The nanobody covers a surface of Micromonospora flavin reductase where loops from early in the chain meet a partly helical stretch further along. The site offers leucines, alanines, prolines and exposed backbone, with several arginines among them.

Target sequence: MIARPRPHLPMRPAWLCRNCAAPWPCGPAQLALAAEFYGHSIALAFYLAASMQEAIDDAYGLGLCPDLPALHARFLGWLSLARRSHR

Starting nanobody: QVQLVESGGGSVQPGESLRLSCQASGRSIRLIAMAWYRQAPGKQRELVARITSDGRTDYGDSAWGRFTISRDNTRNTVYLQMTSLNVEDTAVYYCNGQLLTASSGGLAEQYWGRGTQVTVSS

Structure prediction before any mutation:
Amino acid sequence: MIARPRPHLPMRPAWLCRNCAAPWPCGPAQLALAAEFYGHSIALAFYLAASMQEAIDDAYGLGLCPDLPALHARFLGWLSLARRSHR
Amino acid sequence: QVQLVESGGGSVQPGESLRLSCQASGRSIRLIAMAWYRQAPGKQRELVARITSDGRTDYGDSAWGRFTISRDNTRNTVYLQMTSLNVEDTAVYYCNGQLLTASSGGLAEQYWGRGTQVTVSS
């Protein structure tokens, strides 16, 4: 197995960051994603929307009723602020 | 509401083994994952190992090939078997427990133990 630093990735089904245990995407994860998807903001939005849908599915699989507006703000709300910061 | 109690830490020599335990107690709350993190002096807390309620495991870089996490659902207990210990493994090891609330909004609750010291010295 190739040993390398583990990035700030989500732990399912809780969707906490594996490295720092903060709700994913944590601050470092947001920075890493913004860098990885530099110049590809539509692809980043799609990736995060798909991730949010997986979190919704995970919550339903556990018998929970997720707060969809809160999940939307958590996964996608930072994207418009990040774009403004780069203008 | 959930308490996590670590045990099994101590002082050992390089090459020896230790087994850490973490028992969850409290109200009838279903933990969906439990994990071990560690923090050495002057370093950031890092993942050692994690196990989900359905048995999937994930290991941090520091645990590579030497540590095994396991769980006993009947006792709400997870174990960390550590082998081939070296000086770099000296740290406080923290148990972490995770659950989603009934109306989580995508937020997970998490609980931390007090930590147990592991010291590896010759």
């Amino acid at each position: 197995m190739i040993a390398r630093p583990r990035p700030h990735l989500p732990m399912r089904p809780a969707w906490l960051c594996r490295n720092c245990a903060a709700p994913w995407p944590c601050g470092p994860a947001q920075l890493a994603l913004a860098a990885e998807f530099y110049g590809h903001s539509i692809a980043l939005a799609f990736y995060l929307a798909a991730s949010m849908q997986e979190a919704i599915d995970d919550a339903y699989g556990l018998g929970l009723c997720p707060d969809l507006p809160a999940l939307h703000a958590r996964f996608l709300g930072w994207l418009s602020l990040a774009r403004r910061s780069h203008r | 509401q959930v308490q996590l109690v670590e045990s099994g830490g101590g002082s050992v020599q390089p090459g020896e083994s230790l087994r850490l335990s973490c028992q969850a107690s409290g109200r009838s709350i279903r933990l969906i994952a439990m994990a071990w993190y560690r923090q050495a002096p002057g370093k950031q807390r890092e993942l050692v190992a994690r196990i989900t309620s359905d048995g999937r495991t994930d290991y941090g870089d520091s645990a590579w090939g030497r540590f095994t996490i396991s769980r006993d659902n009947t006792r709400n207990t997870v174990y960390l078997q550590m082998t081939s210990l070296n000086v770099e493994d000296t740290a406080v090891y923290y148990c972490n427990g995770q659950l989603l609330t009934a109306s989580s909004g995508g937020l997970a609750e998490q609980y931390w133990g007090r930590g147990t010291q592991v010291t590896v010295s010759s």

All structures and binding outcomes here are computed, and none has been measured. Numbering runs sequentially along each chain, not by an antibody scheme, and residues belong to the binder unless marked as the target's. The starting nanobody serves as the current lead until a design surpasses it.

Upon Y59F/Q98D, the complex is predicted to form less readily. In the lead, the backbone of CDR2 residue Y59 hydrogen-bonds to target R18, and Q98 in CDR3 rests against target L16. Phenylalanine keeps that backbone, so the shorter aspartate is the likelier culprit, but the pose is uncertain and neither mutation is isolated.

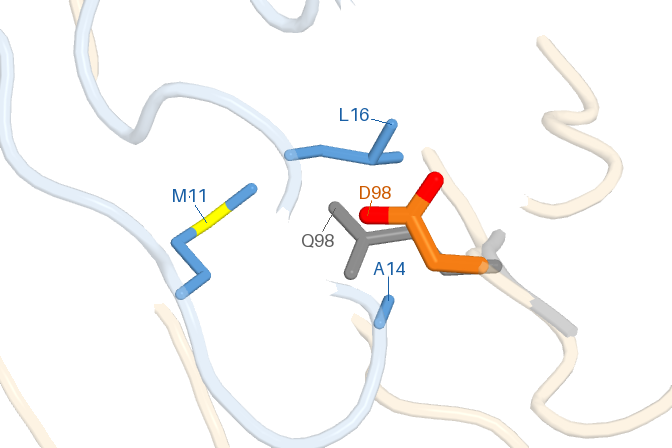
Q98D near target M11, A14 and L16, with the old side chain gray, the new one orange and target residues blue. Only one of the repeated predictions is pictured each time, with dashes for its possible hydrogen bonds; the description keeps to bonds found in a majority of the models.

In simulations, the I32Y/R50N variant is predicted to bind less favorably than the current lead. I32 in CDR1 lies against target P13, A14 and L62, and R50 in CDR2 against target M11. A rigid ring may fit poorly at position 32, though no reliable pose confirms this.

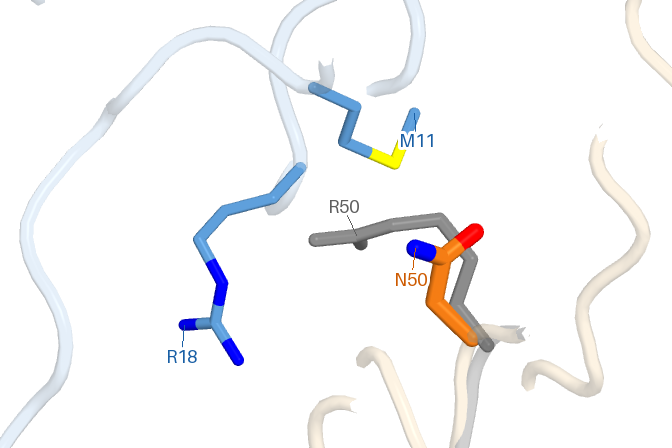
R50N beside target M11 and R18.

Predicted binding deteriorates after D58Y/A102Y/G105N. Tyrosine removes the charge behind the salt bridge from CDR2 residue D58 to target R18. The other mutations enlarge small CDR3 residues that graze the target around L64 and A70. The new contacts are unresolved, and any of the three could contribute.

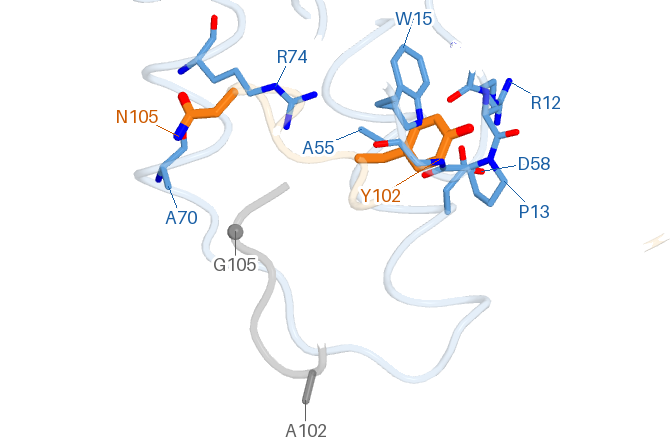
A102Y and G105N with target residues including P13, W15, A70 and R74.

The binder bearing D58S underperforms the current lead in the model. Its placement is uncertain, but a small, neutral serine cannot form the salt bridge to target R18, which suggests that the charge matters.

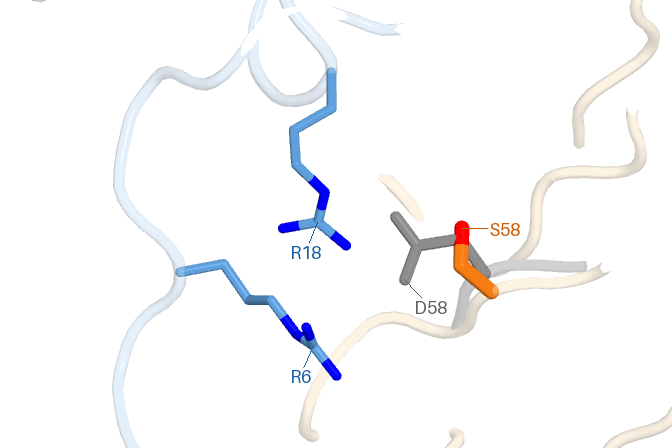
D58S beside target R6 and R18.

Our model suggests that D58Y alone hinders recognition of the target, again without a dependable pose. Small and large neutral side chains both fare worse, pointing to the lost pairing with target R18 more than to size.

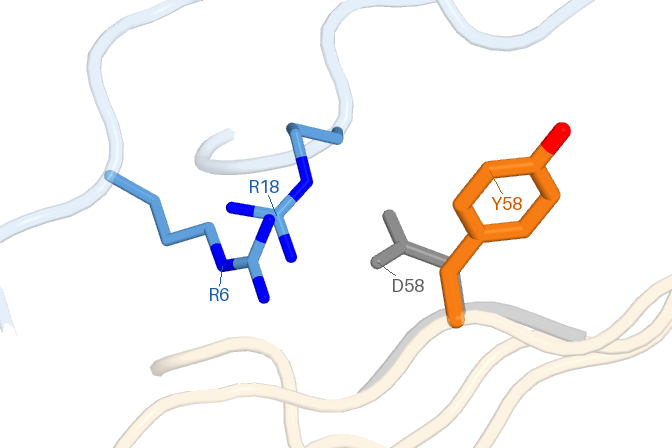
D58Y beside target R6 and R18.

After T52W, the binder is expected to lose affinity relative to the current lead. T52 in CDR2 only brushes target R12. There may be too little room for an indole ring, although the design cannot be placed well enough to tell.

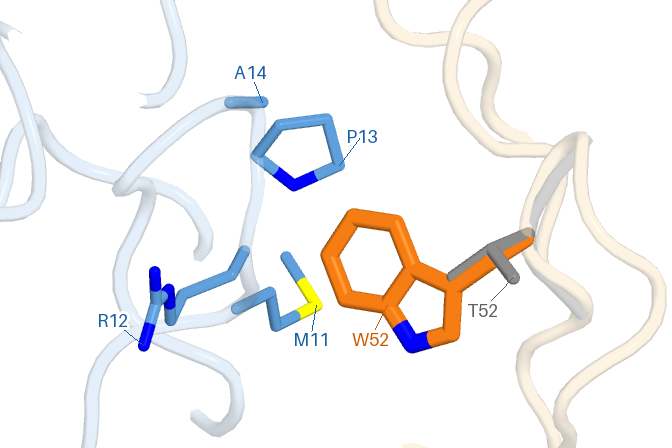
T52W near target M11, R12, P13 and A14.

Upon G105A, the modeled complex forms about as readily, and the lead stays. This CDR3 glycine skims target D67, A70 and L71. An added methyl group seems tolerated, but where it sits remains unclear.

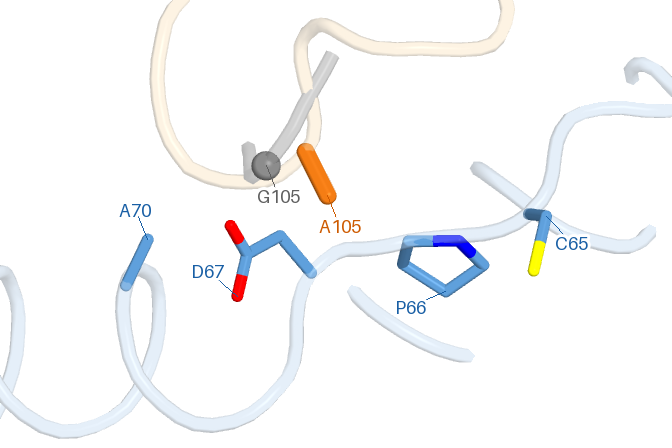
G105A near target C65, P66, D67 and A70.

In simulations, R50S/R56N/G106L is predicted to bind about as favorably as the current lead and is not kept. Serine reduces the packing on target M11 to a light touch, position 56 in CDR2 has no lasting contact either way, and L106 in CDR3 grazes target R74 as glycine does. Close contact with target M11 may be dispensable, unless the other mutations compensate.

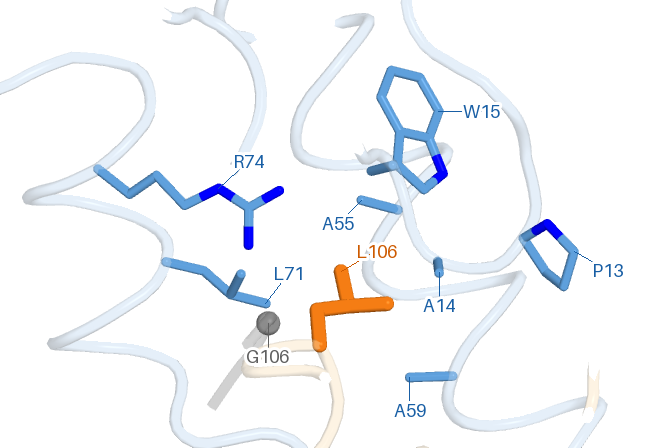
G106L with target residues including W15, L71 and R74.

Computed binding deteriorates after R56W/L100V, and no trustworthy pose emerges. R56 has no regular partner, whereas L100 in CDR3 nestles against target A14, L62 and L64. The shorter valine may fall short of this hydrophobic patch, though the tryptophan could also be responsible.

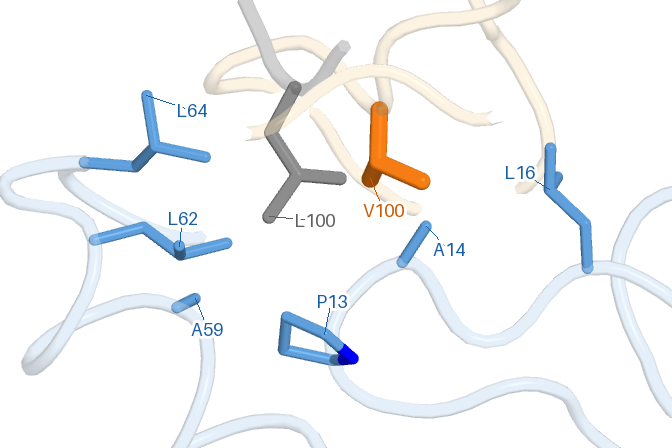
L100V with target residues including A14, L62 and L64.

The binder bearing D58N/L107V/A108D is predicted to underperform the current lead. It gives up the charge facing target R18, shortens a CDR3 leucine that brushes target P23 and R74, and puts a carboxylate where A108 meets nonpolar target A14 and L16. Both charge changes are plausible costs, but the new geometry is uncertain.

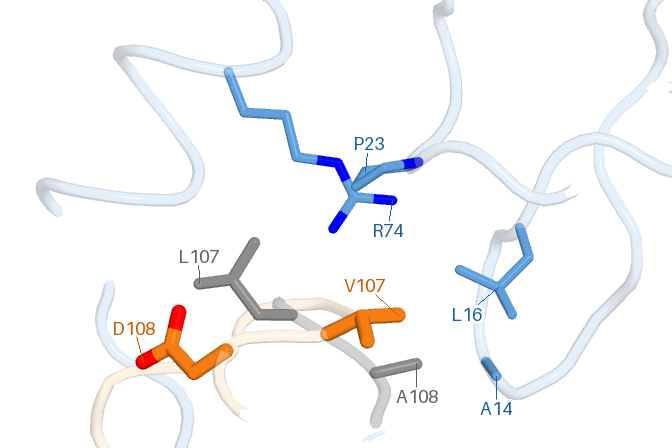
L107V and A108D near target A14, L16, P23 and R74.

Our model suggests that I32M enhances recognition, and this design becomes the current lead. Isoleucine's packing against target P13, A14 and L62 disappears, and methionine finds no stable partner. Elsewhere, framework R45 gains a hydrogen bond to the backbone of target C20. The binder may settle differently, since the local contacts do not explain the gain.

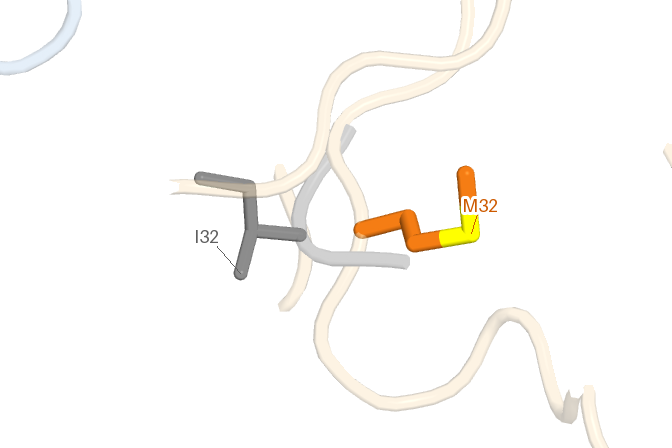
I32M, with the old binder laid onto the new pose and no target residue close enough to draw.

After L100I, a loss in affinity is expected relative to the new lead, where L100 contacts target P13, A14 and L62. Isoleucine has no well-defined placement. Like valine, it branches next to the backbone, a shape that may suit this patch poorly.

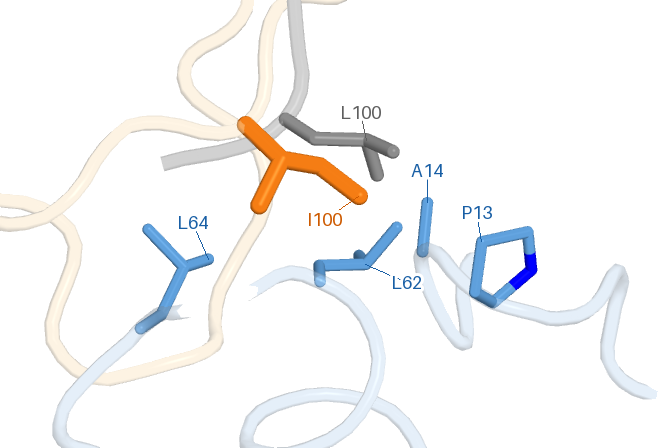
L100I near target P13, A14, L62 and L64.

Upon A102P/S103I/A108L, the complex is predicted to form less readily. In the lead's CDR3, A102 sits against target C65, S103 brushes target D67, and A108 meets target L16. Proline restricts the backbone and the other two add bulk, which could disturb the loop, but no reliable pose shows how.

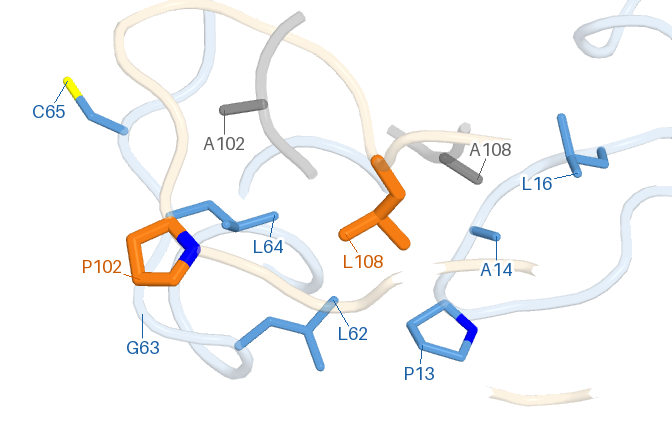
A108L and A102P with target residues including L16, L64 and C65.

In simulations, Q98E/T101V/G106N is predicted to bind far more favorably than the current lead and replaces it. E98 keeps glutamine's packing on target L16, V101 still only grazes target L64, and N106 lightly touches target P23 as well as R74. Nearby, A102 gains packing on target L64, while L107 trades target A55 for L71. The benefit may come from a reseated CDR3, and no single mutation can claim it. Glutamate retains glutamine's reach, which might distinguish it from the earlier aspartate.

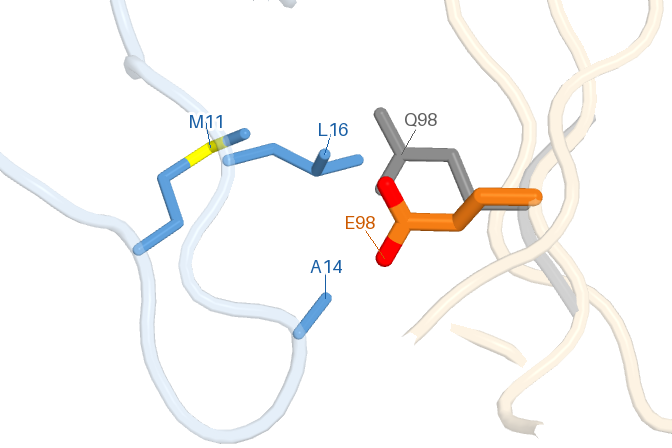
Q98E near target M11, A14 and L16.

Predicted binding deteriorates sharply after L100W. Leucine lies against target P13, A14 and L62, and the tryptophan design cannot be positioned with confidence. The loop as it stands may be unable to accommodate the larger ring.

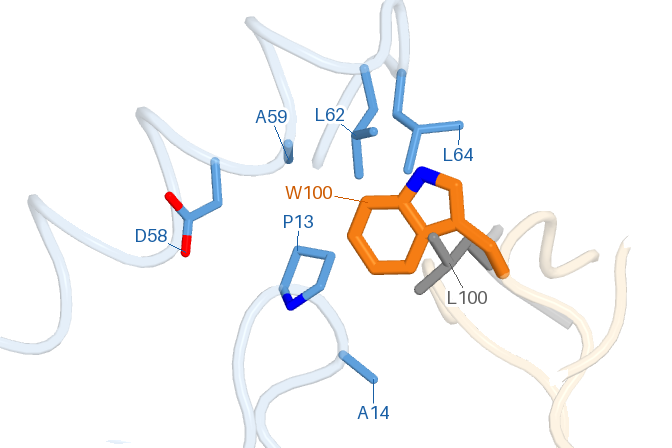
L100W with target residues including P13, A14 and L62.

The binder bearing S104Y underperforms the current lead in the model. At this CDR3 position, serine and tyrosine both just skim target D67 and A70. The ring adds bulk without new packing, but the contacts offer no clear cause for the loss.

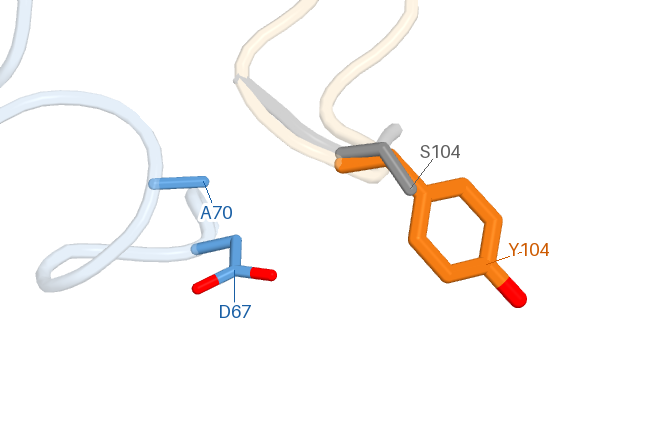
S104Y beside target D67 and A70.

Our model suggests that R50S/D58W/A108Q greatly hinders recognition, leaving the pose unresolved. The mutations shorten the side chain on target M11, remove the salt bridge to target R18, and place a larger polar group where alanine meets target L16. The lost salt bridge is a likely contributor, given the other designs at position 58.

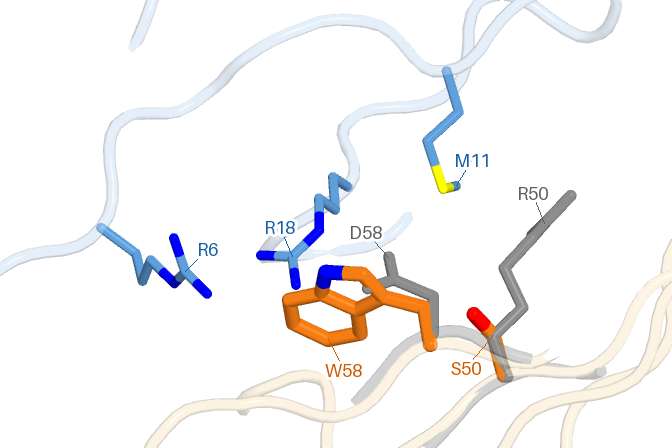
D58W and R50S near target R6, M11 and R18.

After L100W/S104G, the binder is expected to gain affinity over the current lead, and both mutations are kept. W100 retains packing on target P13 and L62 but gives up target A14, which L107 picks up while leaving target W15. G104 skims target D67 and A70 as serine does. Since L100W alone fares far worse in the same background, S104G makes the difference, perhaps by letting the loop flex around the ring. Its effect without the tryptophan is unknown.

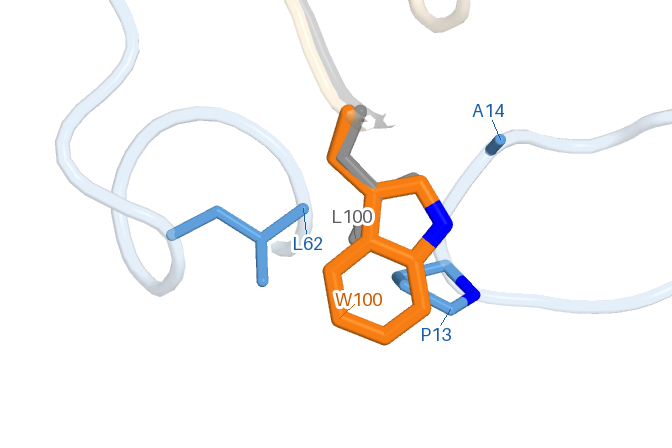
L100W beside target P13, A14 and L62.

The best design overall carries I32M/Q98E/L100W/T101V/S104G/G106N. It is predicted to bind far better than the starting nanobody, with moderate confidence in the modeled interface.

Final sequence: QVQLVESGGGSVQPGESLRLSCQASGRSIRLMAMAWYRQAPGKQRELVARITSDGRTDYGDSAWGRFTISRDNTRNTVYLQMTSLNVEDTAVYYCNGELWVASGGNLAEQYWGRGTQVTVSS

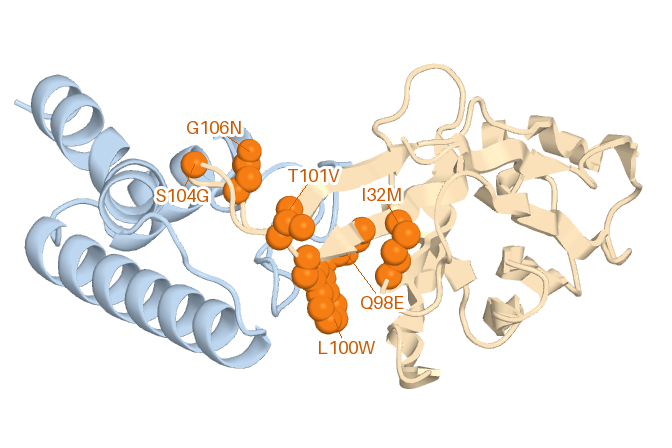
The final complex, with the target pale blue, the binder pale orange and side chains that differ from the start as orange spheres.

The predictions favor a binder that holds target R18 through an aspartate at position 58, supported by the Y59 backbone and packing from L47. Y37 and W112 cover target A21, while R45 and Q110 hydrogen-bond to the backbone of target C20 and A21, respectively. Target L16 is met by Q110 and by a side chain of glutamate or glutamine length at position 98. The hydrophobic patch at target P13 and L62 favors leucine at position 100, or tryptophan when paired with glycine at 104. A102 and L107 extend the nonpolar contact to target L64, A14 and L71. Methionine is preferred at 32 despite having no steady contact, and E98, V101 and N106 are supported only as a set.

The predictions argue against neutral replacements for D58, branching next to the backbone at 100, tryptophan at 52 and tyrosine at 104. Larger residues at 102 and 108 also appear only in less favorable designs, though always alongside other mutations.